The target was the 4-vinyl reductase 4VR domain-containing protein from Alcaligenes.

Target sequence: MTEFRDRLSWDTAQGQILDADRRYLMMRADVLMGLFRRLDEPARTQALDALGQAVMEQGGLSAKAYWEAINHNPQALLDSIADISAQLGWGNWDIQTEATGALQVRVQNSPFAWGFGSHDRPLCRPIVGMLTAVGQLIYDQPVQVQETQCCAQGRHADCLFTVLPKTNE

Starting antibody Fv, numbered sequentially along each chain: VH: QVQLQQPGAELVKPGASVKLSCKASGYTFARSVMNWVKQRPGQGLEWIGNVIILFDKLNYNEKFKNKATLTVDTSSSTAYMQLSSLTSDDSAFYYCVRLDYTGYMYWGQGTLVTVSA VL: EIVMTQAAPSVPVTPGESVSISCRSSKSLVNFNGKIFLNWFLQRPGQSPQLLIYRASNRFSGVPDRFSGSGSETAFTLRTSRVEAEDVGVYYCMQLGHDTYTFGSGTKLELK

Computed backbone of the complex, before any changes:
Amino acid sequence: MTEFRDRLSWDTAQGQILDADRRYLMMRADVLMGLFRRLDEPARTQALDALGQAVMEQGGLSAKAYWEAINHNPQALLDSIADISAQLGWGNWDIQTEATGALQVRVQNSPFAWGFGSHDRPLCRPIVGMLTAVGQLIYDQPVQVQETQCCAQGRHADCLFTVLPKTNE
Amino acid sequence: QVQLQQPGAELVKPGASVKLSCKASGYTFARSVMNWVKQRPGQGLEWIGNVIILFDKLNYNEKFKNKATLTVDTSSSTAYMQLSSLTSDDSAFYYCVRLDYTGYMYWGQGTLVTVSA
Amino acid sequence: EIVMTQAAPSVPVTPGESVSISCRSSKSLVNFNGKIFLNWFLQRPGQSPQLLIYRASNRFSGVPDRFSGSGSETAFTLRTSRVEAEDVGVYYCMQLGHDTYTFGSGTKLELK
């Protein structure tokens, strides 16, 4: 698979960064997360949830394209998403399976926690959104994704997530 | 309902191999974890290993990594365990055990393997 | 490797008594999302094991409410109140919170 950074087109004449028909921009993490710092509750939580939903929907289209390209191999998708996330600056993702087959995800250096600063609750909604999209592809059903620890909450370097298929059995 | 069908018994000679089957029904085979457990008569339980079927990921107890080989056939919803180079120490009940996402475990009835000349 | 210790190999009981069975793990069984990966099983004579308690404290469907599980990180207890004849058998704890899984050695519940 071609390195994600090698696929990017940096068209300085047009002022565009492209991966095929997908347009990217570069923004400082503290500028992005500063938006949420300036909001009071409940608007802050609503806005963070909306960001996560947007990542799930739009990132989900990209995740689906990768899923097709690797012939629906679950481990290959997880490896690709971790690699692309690192190349996008979304931190270093370590994805492992629980005894039950659900996923445990450790993310070091989340730009969302770093950019926001201190917060009493988890806030890495973009990562939640991407894990939701990926989990729905792999498990072929709705999933519940929860950030169970966020480094914005204080003394941890890592953000922790679970991905659990919703049971219909 | 969840059902795990195992043959009742296997009689085999020392030095041979045997392939034990576990036919699953009543759930989505590919979305669960199949475990294998050994129990010698009158003795405790030993975990052999498992397959996380969706990810084709195998985990083995170090004691059994050169004894047991775990495979699955998703088209027939069947898990297999092959035991190689059989000795009398391998005479035991062998259970397949399904683990679902909620943490529930369902046991087959076991296959009694008897290794004798 | 995680060692699971059930210190009592057998416990004699009189029907109607309450009894507790202990299990200890050499490492914490709490994963990073707070779940405790400790299960309890009963194996009655001539039968395969059956699940009683999952994730340390949750009764499996159909298990009588006289059974309860408790514990934290490395120390766990299965308790049954008002022991009945059908409760005779061997009780095993099992950890599944690490890369490989281990059973305790079993505790046999016997009628006096």
């Amino acid at each position: 698979m071609t390195e994600f950074r090698d696929r990017l087109s940096w068209d300085t004449a047009q002022g565009q960064i492209l991966d095929a028909d997908r347009r990217y921009l570069m923004m400082r993490a503290d500028v992005l997360m500063g938006l949420f710092r300036r909001l009071d509750e409940p608007a802050r939580t609503q806005a963070l949830d909306a960001l996560g939903q947007a990542v799930m929907e739009q990132g989900g289209l990209s995740a689906k394209a990768y899923w097709e390209a690797i012939n629906h191999n679950p481990q290959a998708l997880l490896d690709s998403i971790a690699d692309i996330s690192a190349q996008l600056g979304w931190g270093n993702w370590d994805i492992q399976t629980e005894a039950t087959g659900a996923l445990q995800v450790r993310v070091q250096n989340s730009p969302f926690a770093w950019g926001f600063g201190s917060h009493d609750r988890p806030l890495c909604r973009p990562i939640v959104g991407m894990l939701t999209a990926v989990g729905q592809l792999i498990y072929d059903q709705p999933v519940q994704v929860q950030e169970t620890q966020c480094c914005a909450q204080g003394r941890h370097a890592d953000c922790l997530f679970t991905v659990l298929p919703k049971t219909n059995e | 309902q969840v059902q795990l069908q195992q043959p009742g018994a296997e009689l085999v000679k020392p030095g041979a191999s045997v392939k034990l089957s576990c036919k699953a029904s009543g759930y989505t085979f590919a979305r669960s974890v199949m475990n294998w457990v050994k129990q010698r008569p009158g003795q405790g339980l030993e975990w052999i290993g498992n397959v996380i079927i969706l990810f084709d990921k195998l985990n083995y107890n170090e004691k059994f990594k050169n004894k047991a080989t775990l495979t699955v056939d998703t088209s027939s919803s069947t898990a297999y365990m092959q035991l190689s180079s059989l000795t009398s120490d391998d005479s035991a009940f062998y259970y397949c055990v399904r683990l679902d996402y909620t943490g529930y475990m369902y046991w087959g009835q076991g296959t009694l393997v008897t290794v004798s000349a | 490797e995680i060692v699971m210790t059930q210190a009592a190999p057998s416990v004699p009981v009189t029907p109607g008594e309450s009894v507790s069975i202990s299990c200890r793990s050499s490492k914490s069984l709490v994963n990073f999302n707070g779940k405790i990966f400790l299960n309890w099983f009963l194996q009655r004579p001539g039968q395969s094991p059956q699940l009683l308690i999952y994730r340390a404290s949750n009764r499996f469907s159909g298990v009588p409410d006289r059974f309860s599980g408790s514990g934290s990180e490395t120390a766990f207890t299965l308790r049954t109140s008002r022991v009945e004849a059908e409760d005779v058998g061997v009780y095993y704890c099992m950890q599944l919170g690490h890369d490989t899984y281990t059973f305790g050695s079993g505790t046999k519940l016997e009628l006096k």

All structures and binding effects here were computed, and none was tested experimentally.

The first variant combined heavy Leu99Met with light Asn31His and Phe32Pro. Leu99 had rested on target Ala99 and Thr100, Asn31 had grazed target Glu98 and Gln104, and Phe32 had covered target Gln104, Val105 and Leu160. This binder was predicted to bind more avidly than the starting sequence and became the parent. His31 hydrogen-bonded to target Glu98 and met Thr162, Pro32 lay against target Thr148 and Leu160, and Met99 kept target Thr100. Histidine's pairing with the carboxylate plausibly helped, though no substitution was isolated.

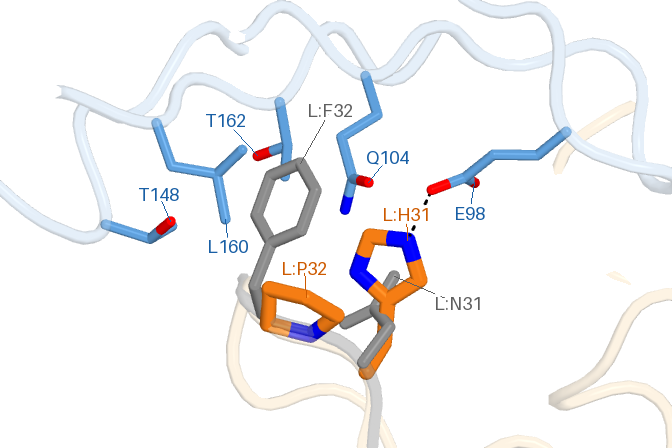
Light Phe32Pro and Asn31His near target Glu98, Thr148 and Leu160, with the old binder overlaid on the new pose (old side chains gray, new orange, target blue). Only one of the repeated predictions is pictured each time, with dashes for its possible hydrogen bonds; some don't hold up in repeat predictions, and the text doesn't count them.

Next came heavy Thr102Glu and light Asn33Asp. Thr102 had skimmed target Leu164, Pro165 and Thr167, while Asn33 had touched target Thr162. The predicted advantage went to the parent sequence. Glu102 found no lasting partner, and Asp33 sat close to target Glu98, suggesting charge repulsion.

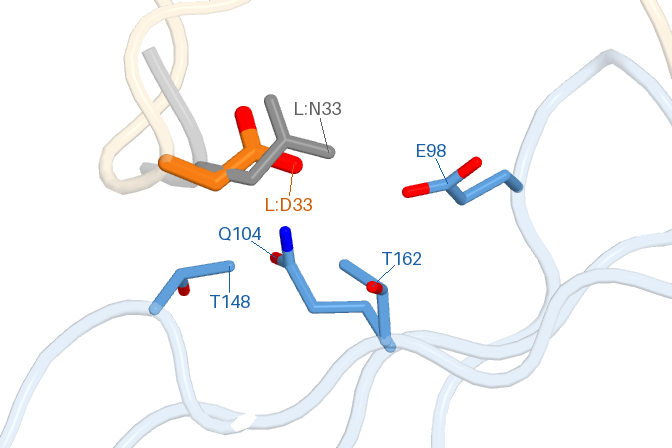
Light Asn33Asp near target Glu98 and Thr162, with the old binder overlaid on the new pose.

Heavy Asp100Thr, in CDR-H3, was paired with light Phe37Leu. Asp100 had brushed target Thr100 and Thr167, and Phe37 by now had no steady contact. Modeled binding improved, and both substitutions were carried forward. Neither new side chain did much directly, but heavy Thr102 and Tyr104 gained hydrogen bonds to target Asn168, so the benefit may have been indirect.

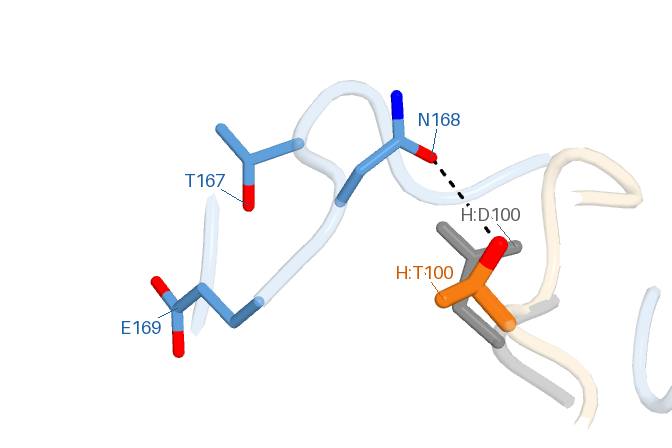
Heavy Asp100Thr near target Thr167, Asn168 and Glu169.

Heavy Lys57His and Tyr101Ile were tried with light His31Arg. Lys57 had bonded to the backbone of target Thr97, Tyr101 had lain against target Gly101, Tyr139 and Pro165, and His31 had held target Glu98. This binder was expected to bind far less avidly than the parent sequence. No reliable pose emerged, so contacts could not explain the loss.

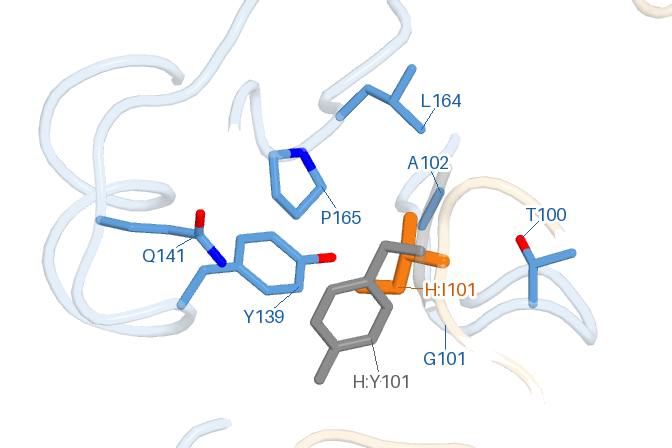
Heavy Tyr101Ile with target Gly101, Tyr139 and Pro165.

Heavy Leu54Arg and light Lys35Leu followed. Leu54, in CDR-H2, had nestled against target Pro74, Ile138 and Tyr139, and Lys35 against target Leu164. The prediction was roughly a tie, and the parent sequence stayed. Arg54 lost target Tyr139 but kept the other contacts and bonded to the Ile138 backbone, while Leu35 only grazed target Leu164. Arginine's aliphatic stem may have partly stood in for leucine.

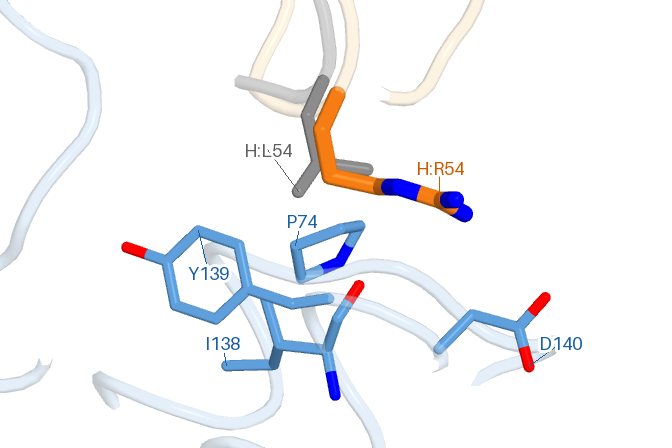
Heavy Leu54Arg beside target Pro74, Ile138 and Tyr139.

Another variant carried heavy Phe55Tyr and Arg98Tyr with light His31Asn. Phe55 had occupied a largely hydrophobic patch of target Pro74, Leu78, Thr97, Leu103, Ile138 and Tyr139. Arg98 had skimmed target Glu169, and His31 had bonded to target Glu98. Computed binding deteriorated sharply. The complex could not be modeled with confidence, leaving the cause open.

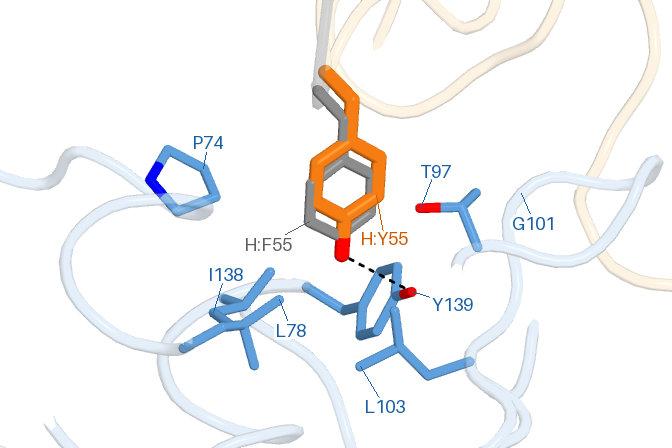
Heavy Phe55Tyr with target Leu78, Leu103 and Ile138.

Heavy Tyr101Phe was combined with light Asn33Tyr and Arg55Ala. Tyr101 had met target Gly101, Tyr139 and Pro165, Asn33 had met target Thr162, and Arg55 had brushed target Leu164. This binder was predicted to bind less avidly than the parent sequence. Phe101 preserved the ring's contacts and Tyr33 added target Gln144, Gln146 and Leu164, but light Ala55 and Lys35 lost touch with Leu164. The contacts did not clearly explain the decline.

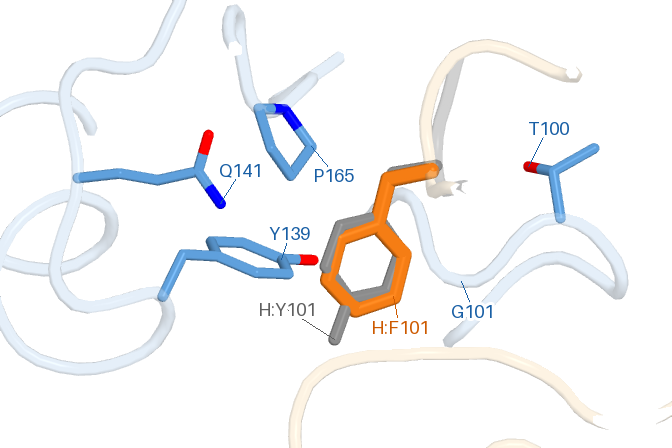
Heavy Tyr101Phe beside target Gly101, Tyr139 and Pro165.

The substitutions Ile52Leu, Tyr101Lys and Tyr104Arg all fell in the heavy chain. Ile52 had touched target Thr97, Ala99 and Gly101, Tyr101 had spanned target Gly101, Tyr139 and Pro165, and Tyr104 had bonded to target Asn168. The prediction strongly favored the parent sequence. Leu52 lost target Thr97, Lys101 kept only target Pro165, and Arg104 lost the hydrogen bond. Flexible, charged side chains were probably poor replacements for the rings.

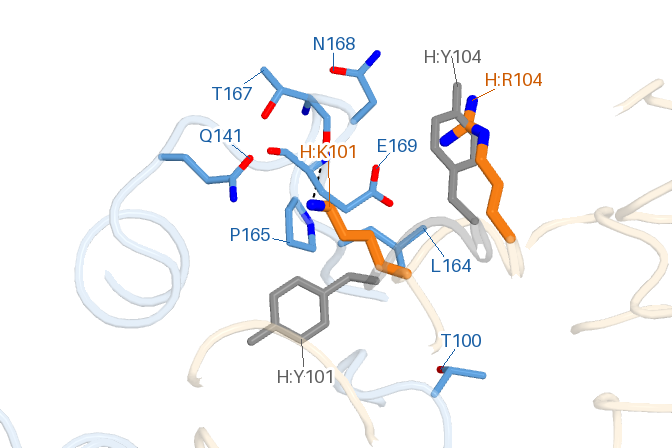
Heavy Tyr101Lys and Tyr104Arg near target Pro165 and Asn168.

Heavy Val33Phe came with light Asn33Leu. Val33 had lightly touched target Ala99, Thr100 and Gly101, and Asn33 had rested on target Thr162. Modeled binding fell far below that of the parent sequence. Phe33 pressed against target Thr100 and Gly101, and Leu33 added target Gln144, Gln146 and Leu164. However, heavy Asn50, Ile52 and Phe55 lost contacts with target Ala99, Thr97 and Leu78, respectively, suggesting that added bulk unsettled CDR-H2.

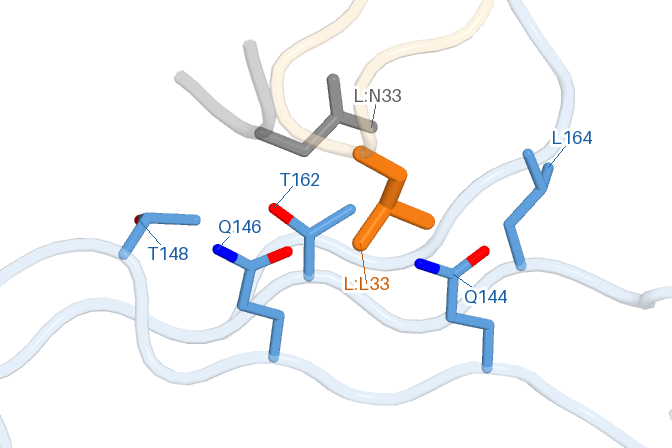
Light Asn33Leu near target Gln144, Gln146 and Thr162.

Heavy Thr102Glu returned, with light Lys35Asn and Leu96Tyr. Thr102 had bonded to target Asn168, Lys35 had leaned on target Leu164, and Leu96 had grazed target Thr100. This binder was expected to bind more avidly and became the parent sequence. Glu102 formed a salt bridge with target Lys166, hydrogen-bonded to Thr167 and touched Leu164, while heavy Arg98 paired with target Glu169. These gains probably outweighed the lost Asn168 bonds, as the new light residues made only faint contact. Glutamate's earlier showing may have reflected its companion, light Asp33, or the acidic heavy Asp100 then nearby.

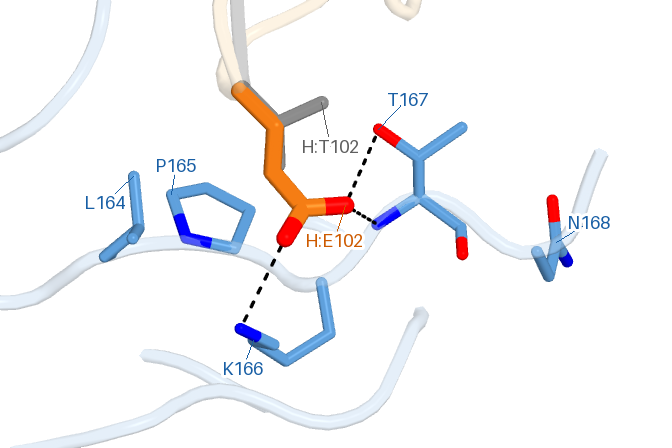
Heavy Thr102Glu beside target Leu164, Lys166 and Thr167.

Heavy Tyr27Phe and Leu54Gln were joined by light His31Glu. Tyr27 had skimmed target Glu169, Leu54 had met target Pro74, Ile138 and Tyr139, and His31 had bonded to target Glu98. The parent sequence held a large predicted advantage. Gln54 kept only target Ile138, Phe27 and Glu31 had no steady partners, and heavy Glu102 lost its salt bridge. Placing an acid where histidine had engaged target Glu98 was likely costly.

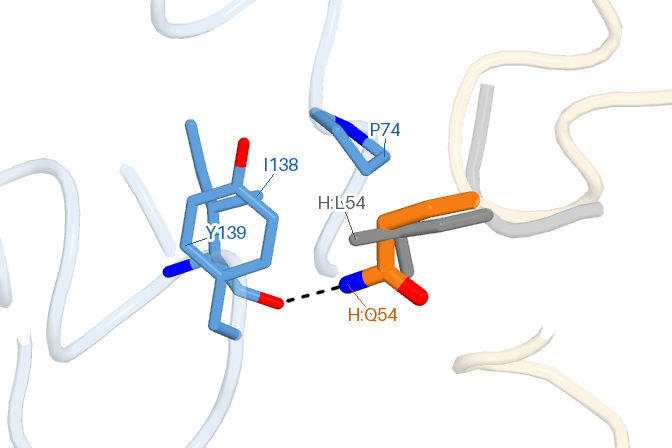
Heavy Leu54Gln near target Pro74, Ile138 and Tyr139.

Heavy Val33Ser and Tyr101His were tested with light Asn33Met. Val33 had brushed the target's Ala99–Gly101 turn, Tyr101 had met target Gly101, Tyr139 and Pro165, and Asn33 had met target Thr162. Computed binding weakened. His101 kept those contacts and bonded to the target Thr100 backbone, Met33 reached farther, and Ser33 lost touch. Losses elsewhere, including heavy Glu102's salt bridge, may have outweighed the additions.

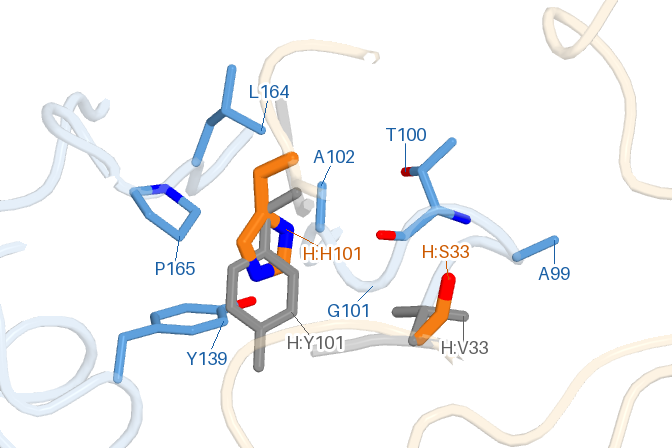
Heavy Tyr101His and Val33Ser near target Thr100, Tyr139 and Pro165.

Heavy Thr100Gln and Glu102Leu both altered CDR-H3. Thr100 had rested on target Thr167, and Glu102 had engaged target Leu164, Lys166 and Thr167. This binder was predicted to bind much less avidly than the parent sequence. Gln100 only grazed target Thr167, Leu102 kept only target Leu164, and heavy Arg98 lost its salt bridge. Leucine could not supply glutamate's charge or side-chain hydrogen bonds, a likely reason for the drop.

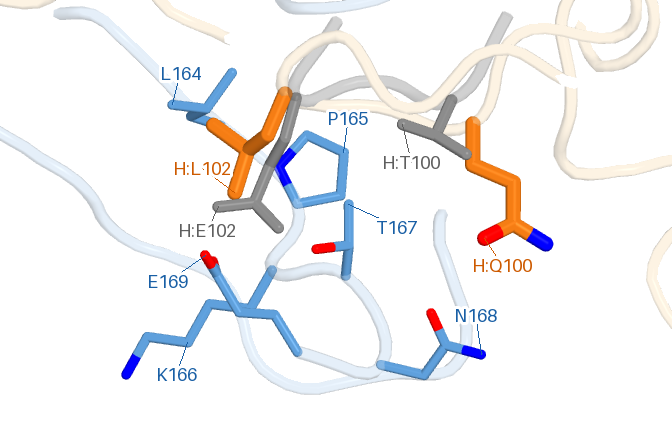
Heavy Glu102Leu and Thr100Gln near target Leu164, Lys166 and Thr167.

Heavy Phe55Tyr reappeared with heavy Asn59Leu and light Tyr101Ser. Phe55 had occupied its hydrophobic patch, Asn59 had touched target Ala99, and light Tyr101 had bonded to the backbone of target Ala99 and Thr100. The modeled comparison favored the parent sequence. Tyr55 kept the patch and added a hydrogen bond to target Tyr139, but Leu59 and Ser101 lost contact. A loosened grip on the Ala99 turn seemed the likelier cause.

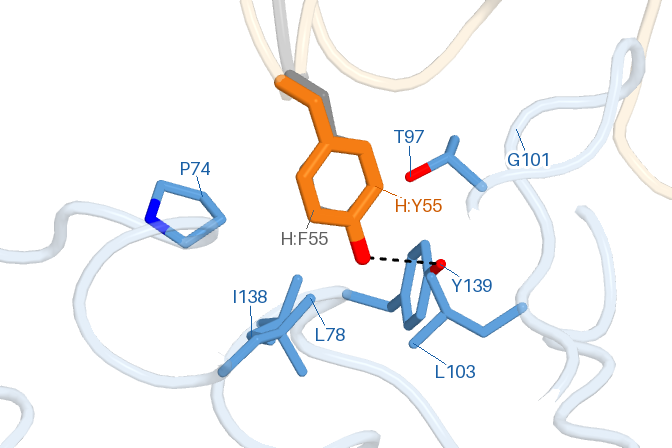
Heavy Phe55Tyr among target Leu78, Leu103, Ile138 and Tyr139.

Heavy Phe55Pro and Asn59Ser with light Tyr101Phe changed the same residues, which had held the hydrophobic patch and the Ala99 turn. Predicted binding declined relative to the parent sequence. Pro55 no longer reached target Pro74 or Leu78, neighboring heavy Leu54 lost target Pro74 and Ile138, and Ser59 only skimmed target Ala99. Light Phe101 stayed in contact but lacked the hydroxyl for backbone bonding. Both sites probably suffered.

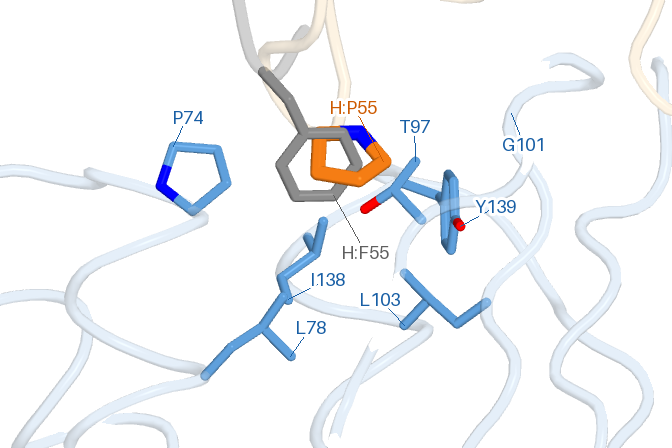
Heavy Phe55Pro near target Pro74, Leu78 and Leu103.

Heavy Arg98Glu and Tyr101Asn were combined with light Asp99Asn. Arg98 had paired with target Glu169, Tyr101 had spanned target Gly101, Tyr139 and Pro165, and Asp99 had brushed target Ala99. This binder was expected to bind less avidly than the parent sequence. Heavy Glu98 had no partner, Asn101 kept only target Pro165, and heavy Glu102 lost target Lys166, while light Asn99 changed little. Charge reversal and loss of the ring probably both hurt.

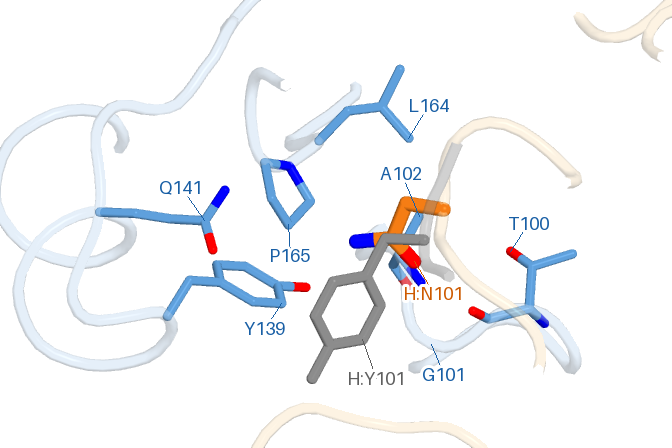
Heavy Tyr101Asn near target Gly101, Tyr139 and Pro165.

The best design carried heavy Leu99Met, Asp100Thr and Thr102Glu with light Asn31His, Phe32Pro, Lys35Asn, Phe37Leu and Leu96Tyr. It had a confidently modeled interface and was predicted to bind far better than the start.

Final sequence: VH: QVQLQQPGAELVKPGASVKLSCKASGYTFARSVMNWVKQRPGQGLEWIGNVIILFDKLNYNEKFKNKATLTVDTSSSTAYMQLSSLTSDDSAFYYCVRMTYEGYMYWGQGTLVTVSA VL: EIVMTQAAPSVPVTPGESVSISCRSSKSLVHPNGNILLNWFLQRPGQSPQLLIYRASNRFSGVPDRFSGSGSETAFTLRTSRVEAEDVGVYYCMQYGHDTYTFGSGTKLELK

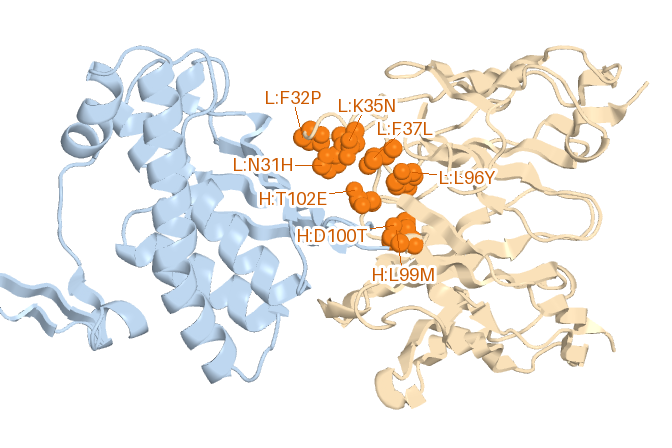
The whole final complex, with target pale blue, binder pale orange and side chains that differ from the start as orange spheres.

Substitutions always came in groups, so each positional preference remained an inference. The predictions favored nonpolar bulk from heavy Phe55 and Leu54 on the target's patch around Pro74, Leu78 and Ile138, although arginine appeared tolerable at heavy 54. They favored heavy Tyr101 against target Tyr139 and Pro165, and light Tyr101 bonding to the backbone of the target's Ala99 turn, with heavy Asn50, Ile52 and Asn59 around it. Polar partners completed the interface: light His31 for target Glu98, heavy Glu102 for target Lys166 and Thr167, and heavy Arg31 and Arg98 for target Asp140 and Glu169. The predictions argued against acids facing target Glu98 or Glu169, shrinking the aromatic anchors, and enlarging position 33 of either chain merely to add contact.